Stepwise redesign of a 68-residue minibinder against a Bacillota phosphoserine phosphatase

A single tryptophan marks one edge of the site studied here, beside a proline on a surface otherwise dominated by leucine, valine, isoleucine and phenylalanine. The target is phosphoserine phosphatase from Bacillota, an enzyme that removes the phosphate from phosphoserine to give serine; the sequence used may be one domain of it. Structures and outcomes alike are model predictions, and none has been measured in an experiment.

Target sequence: MNVYDFDNTIYRGESGVDLFLYYLKKDPKLLAKIPWGLSAVLKYKAGKMSLEQALENYSGVVEDYCRGIENIDSDVTEFWDNNSRKIKSFYLRQRRDDDVILSACIDVVLEEICKRLNIKNYIASTTDLDSMKLVNFCFRENKVKAFRERYPDAVVENFYTDSYNDQPMIDLAQNAYLVRGDRLVKIK

Starting binder sequence: MELTIFDVLAASVAEAILENPEEARRFLDAVYEVVEENGMDPEEYFREFVERNPEFREMVEEVLRRRR

This is the structural model for those sequences.
Amino acid sequence: MNVYDFDNTIYRGESGVDLFLYYLKKDPKLLAKIPWGLSAVLKYKAGKMSLEQALENYSGVVEDYCRGIENIDSDVTEFWDNNSRKIKSFYLRQRRDDDVILSACIDVVLEEICKRLNIKNYIASTTDLDSMKLVNFCFRENKVKAFRERYPDAVVENFYTDSYNDQPMIDLAQNAYLVRGDRLVKIK
Amino acid sequence: MELTIFDVLAASVAEAILENPEEARRFLDAVYEVVEENGMDPEEYFREFVERNPEFREMVEEVLRRRR
Repeated sequence: MNVYDFDNTIYRGESGVDLFLYYLKKDPKLLAKIPWGLSAVLKYKAGKMSLEQALENYSGVVEDYCRGIENIDSDVTEFWDNNSRKIKSFYLRQRRDDDVILSACIDVVLEEICKRLNIKNYIASTTDLDSMKLVNFCFRENKVKAFRERYPDAVVENFYTDSYNDQPMIDLAQNAYLVRGDRLVKIK
Repeated sequence: MELTIFDVLAASVAEAILENPEEARRFLDAVYEVVEENGMDPEEYFREFVERNPEFREMVEEVLRRRR
């Protein structure tokens, strides 16, 4: 089987950024928290702050905003109505029915675009929509764990990604490609 | 620790900004538009942004200059 990352691989850009901006445009109360939240996350990513410290800096507004979402399925429908054009042509031309999309994208978002494209096999970050909480984060080393839990014996023929951040999946695959725009660069 | 869906989105934003200058500019342009559409002063809003995030001073100044 072939395995694809989603963001910057088959989706042009970052779906998480685009969805953040979608919600920011719907309710601009998030504007007040962007400078603080960005600073905290950047310090965490740079190793200057723990994850717990970063979350304390922006948790209140994000939690209030989550509680205010009336129908996330309707929001996700509108989001993809506006952004489905960003699915890349190279993927649509070469895709196979047994391909797997493996993404940190949250399940409610990835499920809708996969439904529209008739994609059957995908693994996403899982959420509890009643509480709006993350249950499992499908990111970096957790991608390999989630993949092997679902496909314990599968041979990964080709893995497609935009980043060496997916090195554990690159190591697992027989062949790997970096995606640069619409171009594929073989790296393994 | 309890993470929300917006924590995933915030991580996506931070990663894009750290690794992709074009995505960072696109994000800041979009924020500018929302600030302006809500009747706020973009120069004042981004002054606070730069105080909290001094590493983005040049990019913010570029965004503001393009909009003047």

The tryptophan is the target's W36. In the starting model the binder's R52 lies against it and the neighboring P35. Binder helix 1 runs along a greasy surface that includes target L19, F20, V41 and F137, helix 2 covers target L21, L24, L31 and I34, and helix 3 reaches target P35 and L38. Charge gathers at the rim, where target K45, K133 and R140 are basic and D18 is acidic. Each step below mutates the incumbent, meaning the best design so far.

The first step combines S12M in helix 1 with R52F in helix 3. S12 rests on target G16; R52 covers P35 and W36, and its backbone hydrogen-bonds to S39. Compared with the incumbent, S12M + R52F is predicted to preserve affinity for the target, and the incumbent stays. M12 makes only slight contact with D7, S15, G16 and A104 of the target, while F52 keeps all the contacts of R52. An aromatic ring probably suits the proline and tryptophan about as well as the arginine does.

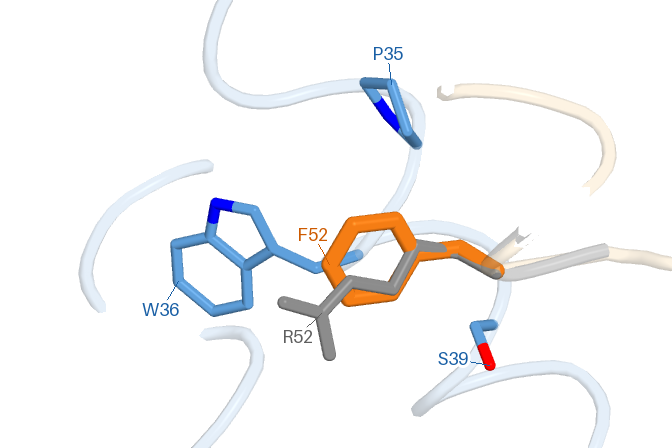
Close-up of R52F, with the old binder side chain in gray, the new one in orange and target residues P35, W36 and S39 in blue. Each close-up shows one of several predicted models, with close polar atoms joined by dashes; only those that persist from model to model count as bonds in the text.

The next step pairs V8Y with A11F, both in helix 1. V8 packs against target I106, L134 and F137, whereas A11 has no steady partner. Applied to this binder, V8Y + A11F yields a predicted tighter binder of the target, and the pair becomes the new incumbent. Y8 now sits on C105 and I106, and F11 reaches Y44 and F137. A plausible reason is the added aromatic surface at position 11, though the two mutations are not tested apart.

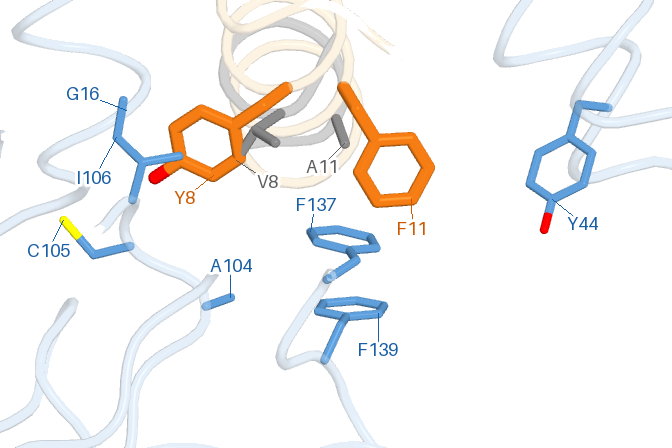
Close-up of V8Y and A11F near target residues Y44, C105, I106 and F137.

Three mutations follow: L9W in helix 1, with A30D and N38V in helix 2. L9 packs on target G16, L19 and F20, A30 on L21, and N38 on P28. For L9W + A30D + N38V, the predicted binding outlook is negative, and the incumbent stays. W9 gives up G16 and gains Y23, while D30 and V38 keep their partners. One possible cause is the charge of D30 against a leucine, but the step cannot separate the three.

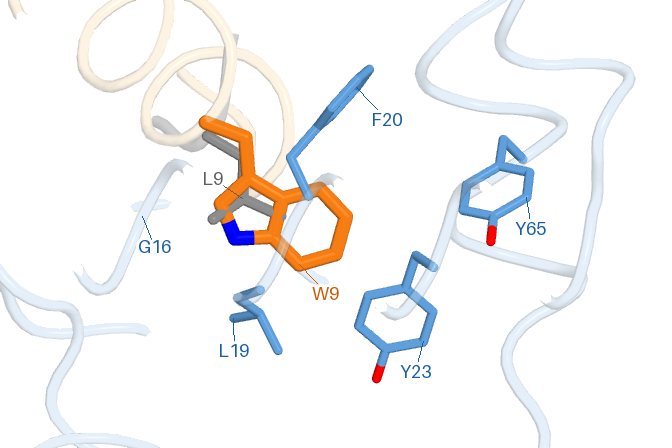
Close-up of L9W near target residues G16, L19, F20 and Y23.

A16S in helix 1 and N38S in helix 2 come next. A16 lies against target E14, and N38 against P28. Per the model, A16S + N38S probably does not alter affinity for the target, so neither mutation is carried forward. S16 still rests on E14, and S38 makes only light contact with P28 and L31. Both are small changes at modest contacts, which may be why so little happens.

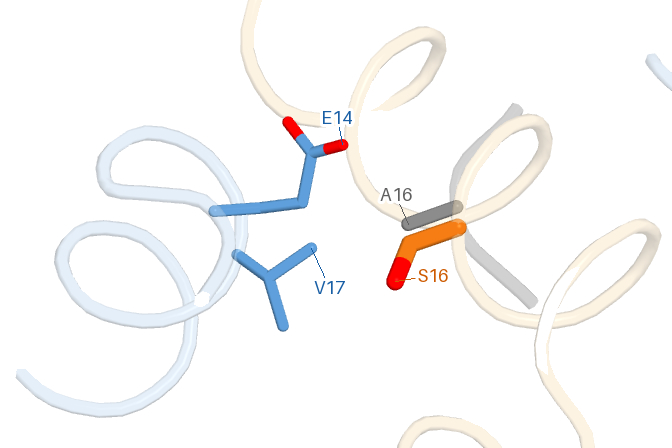
Close-up of A16S near target residues E14 and V17.

A10V and E15Y both fall in helix 1. A10 has no steady target partner, and E15 only grazes K45, F139 and R140. When A10V + E15Y is modeled, the complex with the target is predicted to be unaffected, and the incumbent stays. V10 makes slight contact with V41, Y15 settles on K45, and the binder's D7 loses its contact with target L55. The small gains and the loss may offset each other.

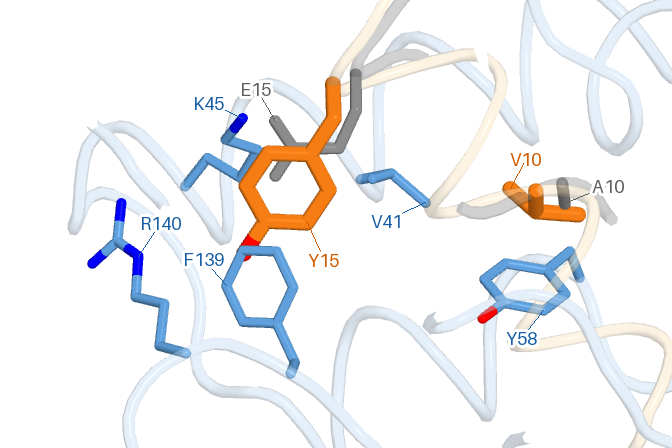
Close-up of E15Y and A10V near target residues V41, K45, F139 and R140.

L18E in helix 1 is combined with F49N in helix 3. L18 packs on target L42 and K45; F49 packs on I34, P35 and L38. Compared with the incumbent, L18E + F49N is predicted to reduce affinity for the target, and the pair is dropped. E18 forms a salt bridge with K45 but leaves L42, and N49 retains only P35. Polar groups replacing greasy ones on a hydrophobic surface probably cost more than the new salt bridge returns.

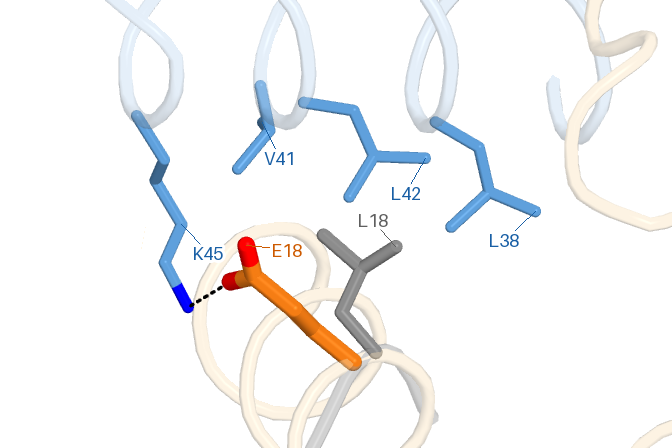
Close-up of L18E near target residues L38, V41, L42 and K45.

The following step joins A14L in helix 1 to F56Y in the loop after helix 3. A14 packs on target V41, and F56 on L42. Applied to this binder, A14L + F56Y yields a predicted looser binder of the target, and the incumbent stays. Yet L14 touches G37, L38, V41 and Y58, and Y56 holds L38 and L42. Elsewhere D7 leaves target L55 and L9 leaves F20. The contacts do not clearly account for the result.

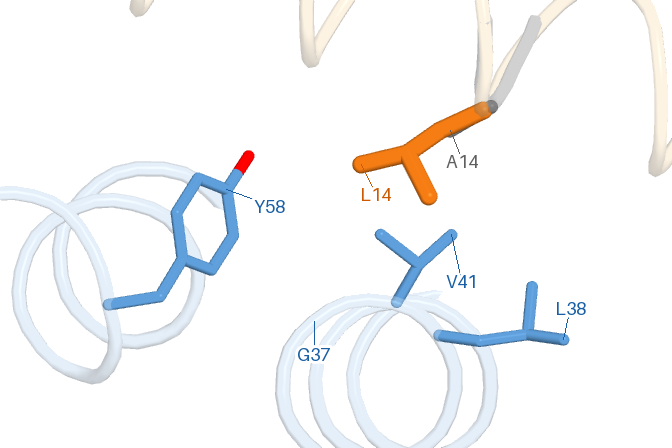
Close-up of A14L near target residues G37, L38, V41 and Y58.

I5Y lies at the start of helix 1 and E23H in helix 2. I5 packs on target I106, T127 and M132 and shares a backbone hydrogen bond with M132; E23 makes light contact with G13, E14 and V17. The predicted binding outlook for I5Y + E23H is negative, and neither is kept. Y5 preserves the backbone bond, hydrogen-bonds to Y23 and also meets L19, I69 and I72, while H23 finds no steady partner. The richer contacts of Y5 leave the loss unexplained.

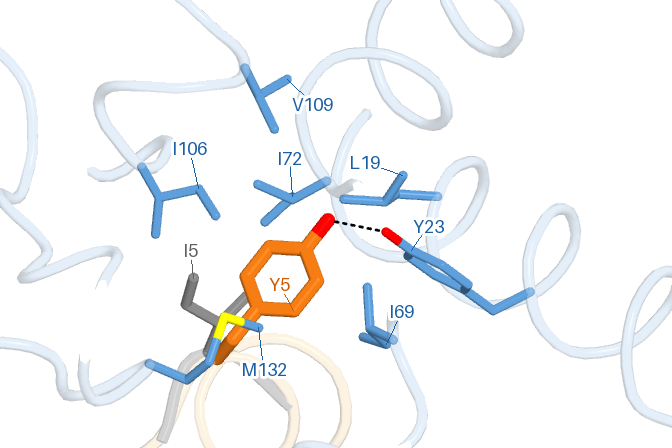
Close-up of I5Y near target residues L19, Y23, I69, I72, I106 and M132.

F6L in helix 1 and V31Y in helix 2 are tried together. F6 packs on target Y23, V62, Y65, C66 and I69, and V31 brushes L24, L31 and I34. Per the model, F6L + V31Y probably lowers affinity for the target, and the incumbent stays. The binder settles in a somewhat different position: L6 keeps Y23 and I69 but trades the rest for L30, K33 and G68, while Y31 rests on target L31. Losing an aromatic ring beside Y65 may contribute.

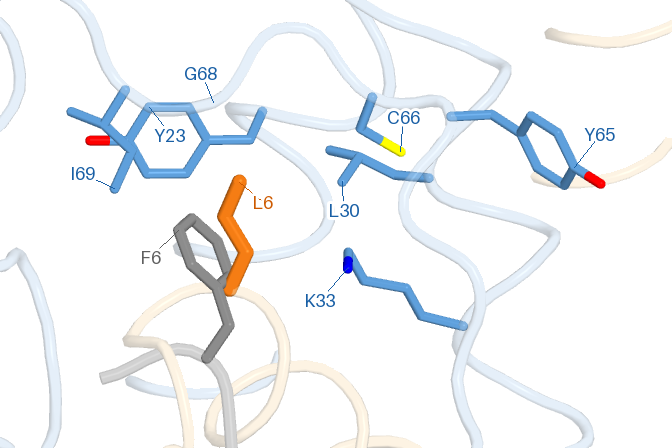
Close-up of F6L near target residues Y23, Y65, C66, G68 and I69.

S12M returns, now with E15D, again in helix 1. In the incumbent, S12 packs on target G16 and E15 only grazes K45, F139 and R140. When S12M + E15D is modeled, the complex with the target is predicted to be stabilized, and the pair joins the incumbent. M12 now packs on F137 and F139, and D15 forms salt bridges with K45 and R140. The side chain of Y8 also gains hydrogen bonds to the backbone of A104 and I106. Pairing acid with base and methionine with phenylalanine suits this patch, but the credit cannot be divided.

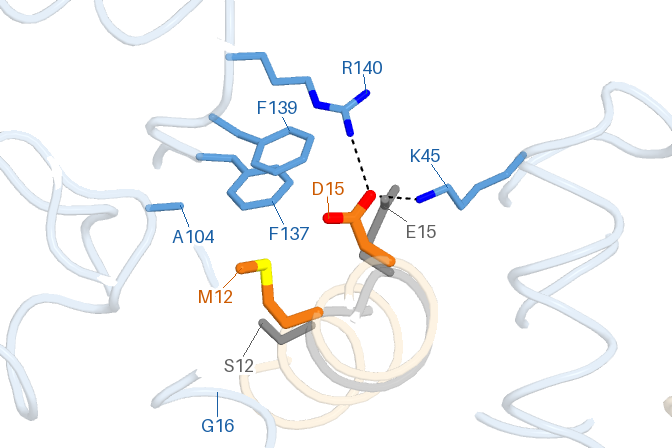
Close-up of E15D and S12M near target residues K45, F137, F139 and R140.

L9I in helix 1 is paired with F27Y in helix 2. L9 packs on target G16, L19 and F20, and F27 on F20, L21 and I34. Compared with the incumbent, L9I + F27Y is predicted to reduce affinity for the target, so the incumbent stays. I9 loses G16; Y27 keeps F20 and gains V17 but leaves L21 and I34. The added hydroxyl of tyrosine may be unwelcome among such greasy neighbors.

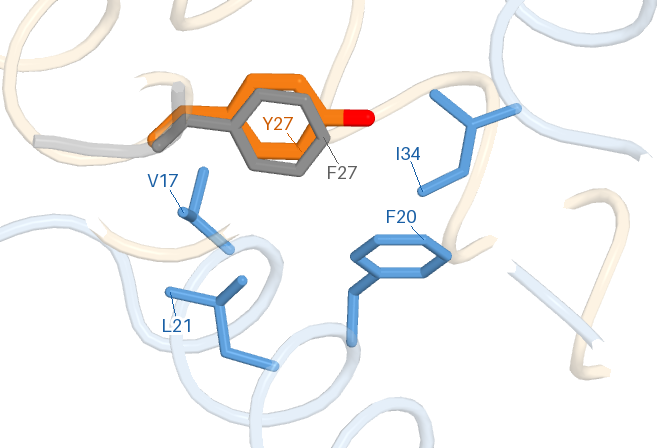
Close-up of F27Y near target residues V17, F20, L21 and I34.

L9E and D15P both change helix 1. L9 again covers target G16, L19 and F20, and D15 holds its salt bridges with K45 and R140. Applied to this binder, L9E + D15P yields a predicted looser binder of the target, and both are set aside. E9 touches only Y65, and P15 merely grazes V41. The loss of greasy contact at one position and of paired charge at the other offers a reasonable explanation.

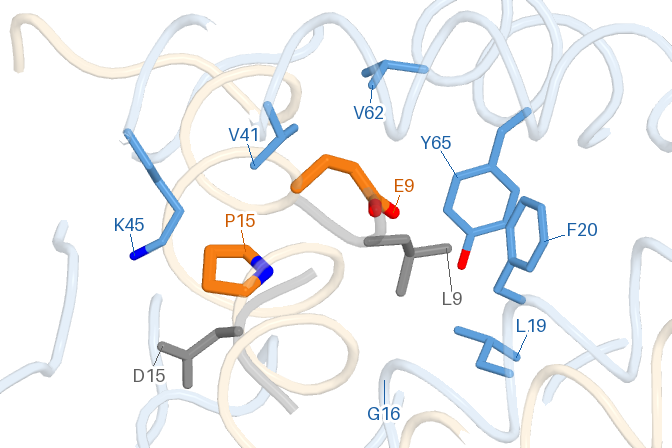
Close-up of L9E and D15P near target residues L19, F20, K45 and Y65.

A10L in helix 1, A30G in helix 2 and R52L in helix 3 come together. A10 packs on target Y58, A30 on L21, and R52 on P35 and W36. The predicted binding outlook for A10L + A30G + R52L is neutral, and the incumbent stays. L10 moves to F20, G37 and V41, G30 touches L21 only lightly, and L52 keeps P35 and W36 while its backbone hydrogen-bonds to S39. Gains and losses may roughly balance.

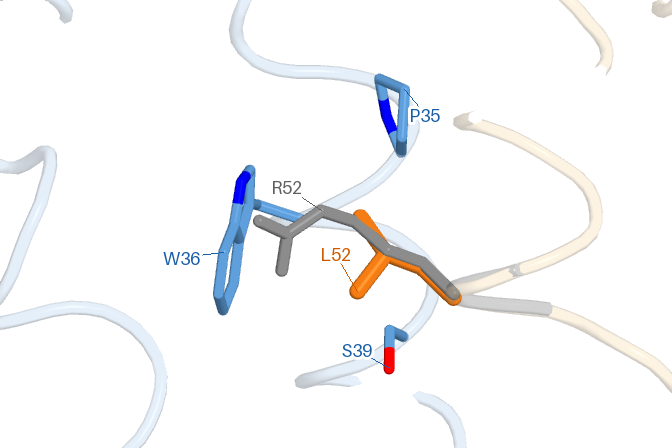
Close-up of R52L near target residues P35, W36 and S39.

E2Q in the N-terminal loop joins F49Y and R52T in helix 3. E2 packs on target K133, F49 on I34, P35 and L38, and R52 on P35 and W36. Per the model, E2Q + F49Y + R52T probably lowers affinity for the target, and none is kept. Q2 hydrogen-bonds to K133. Y49 hydrogen-bonds through its side chain to the backbone of L31 but loses I34 and L38, and T52 has no steady partner. Lost hydrophobic cover in helix 3 is a likely contributor.

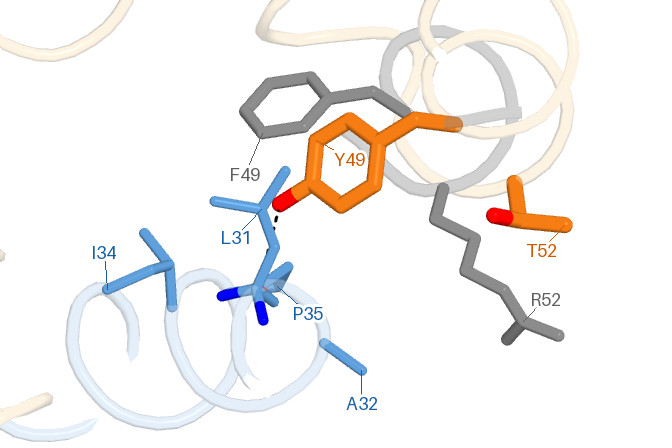
Close-up of F49Y and R52T near target residues L31, I34 and P35, with the old binder laid onto the new pose.

D7E in helix 1 is combined with R26F and E37R in helix 2. D7 packs on target L55; R26 forms a salt bridge with D18 but lies near the like-charged K86; E37 has no steady partner. When D7E + R26F + E37R is modeled, the complex with the target is predicted to be stabilized, and all three enter the incumbent. E7 stays on L55, F26 packs on V17 and L21, and R37 still touches nothing steadily. Greasy contact may serve better than the salt bridge at position 26, although the mutations are not separated.

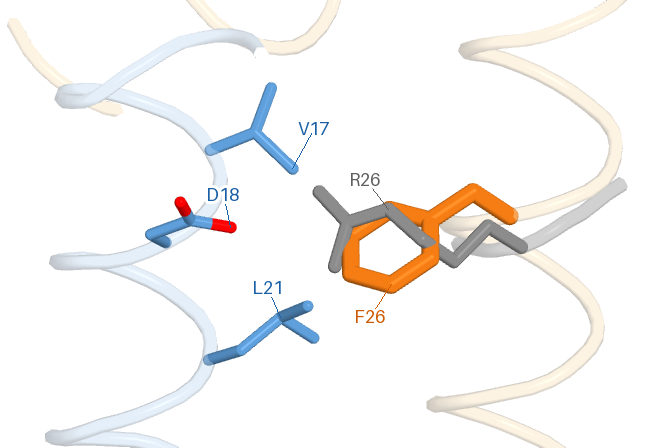
Close-up of R26F near target residues V17, D18 and L21.

This incumbent is the overall best. It carries D7E, V8Y, A11F, S12M, E15D, R26F and E37R, and is predicted to bind far better than the starting design, with a confidently modeled interface.

Final binder sequence: MELTIFEYLAFMVADAILENPEEARFFLDAVYEVVERNGMDPEEYFREFVERNPEFREMVEEVLRRRR

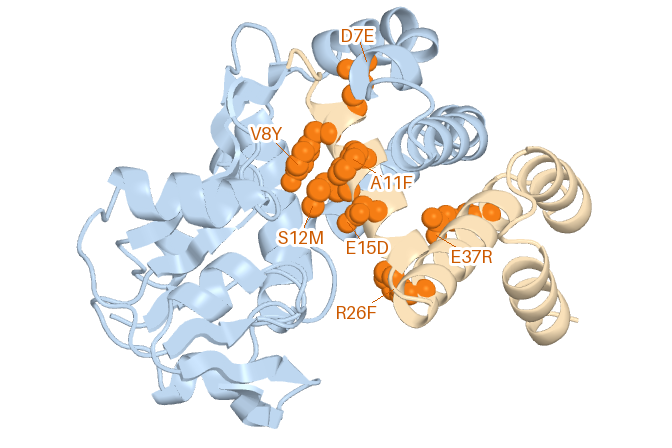
The whole final complex, with the target in pale blue, the binder in pale orange and the side chains that differ from the start as orange spheres.

What the predictions favor is a binder that is greasy across its center and charged at selected points on its rim. In helix 1, F6, L9, F11 and M12 carry much of the contact, meeting target residues such as Y65, F20, Y44 and F137. L9 looks best left as leucine: tryptophan, isoleucine and glutamate all appear in losing steps, though always with partners. Y8 adds side-chain hydrogen bonds to the target's backbone. In helix 2, F26 and F27 cover target V17 and L21, and the one tyrosine tried at position 27 is in a losing step.

In helix 3, F49 suits target I34, P35 and L38; asparagine and tyrosine there both accompany losses. Position 52, beside W36, is more forgiving: phenylalanine and leucine appear in neutral steps, while threonine, which loses the contact, appears in a losing one. Acids belong where the target offers a base, as with D15 facing K45 and R140 and E2 facing K133. The patterns to avoid are polar or charged side chains in place of greasy ones at the center, and proline at position 15, with the caution that nearly every lesson here rests on mutations made together.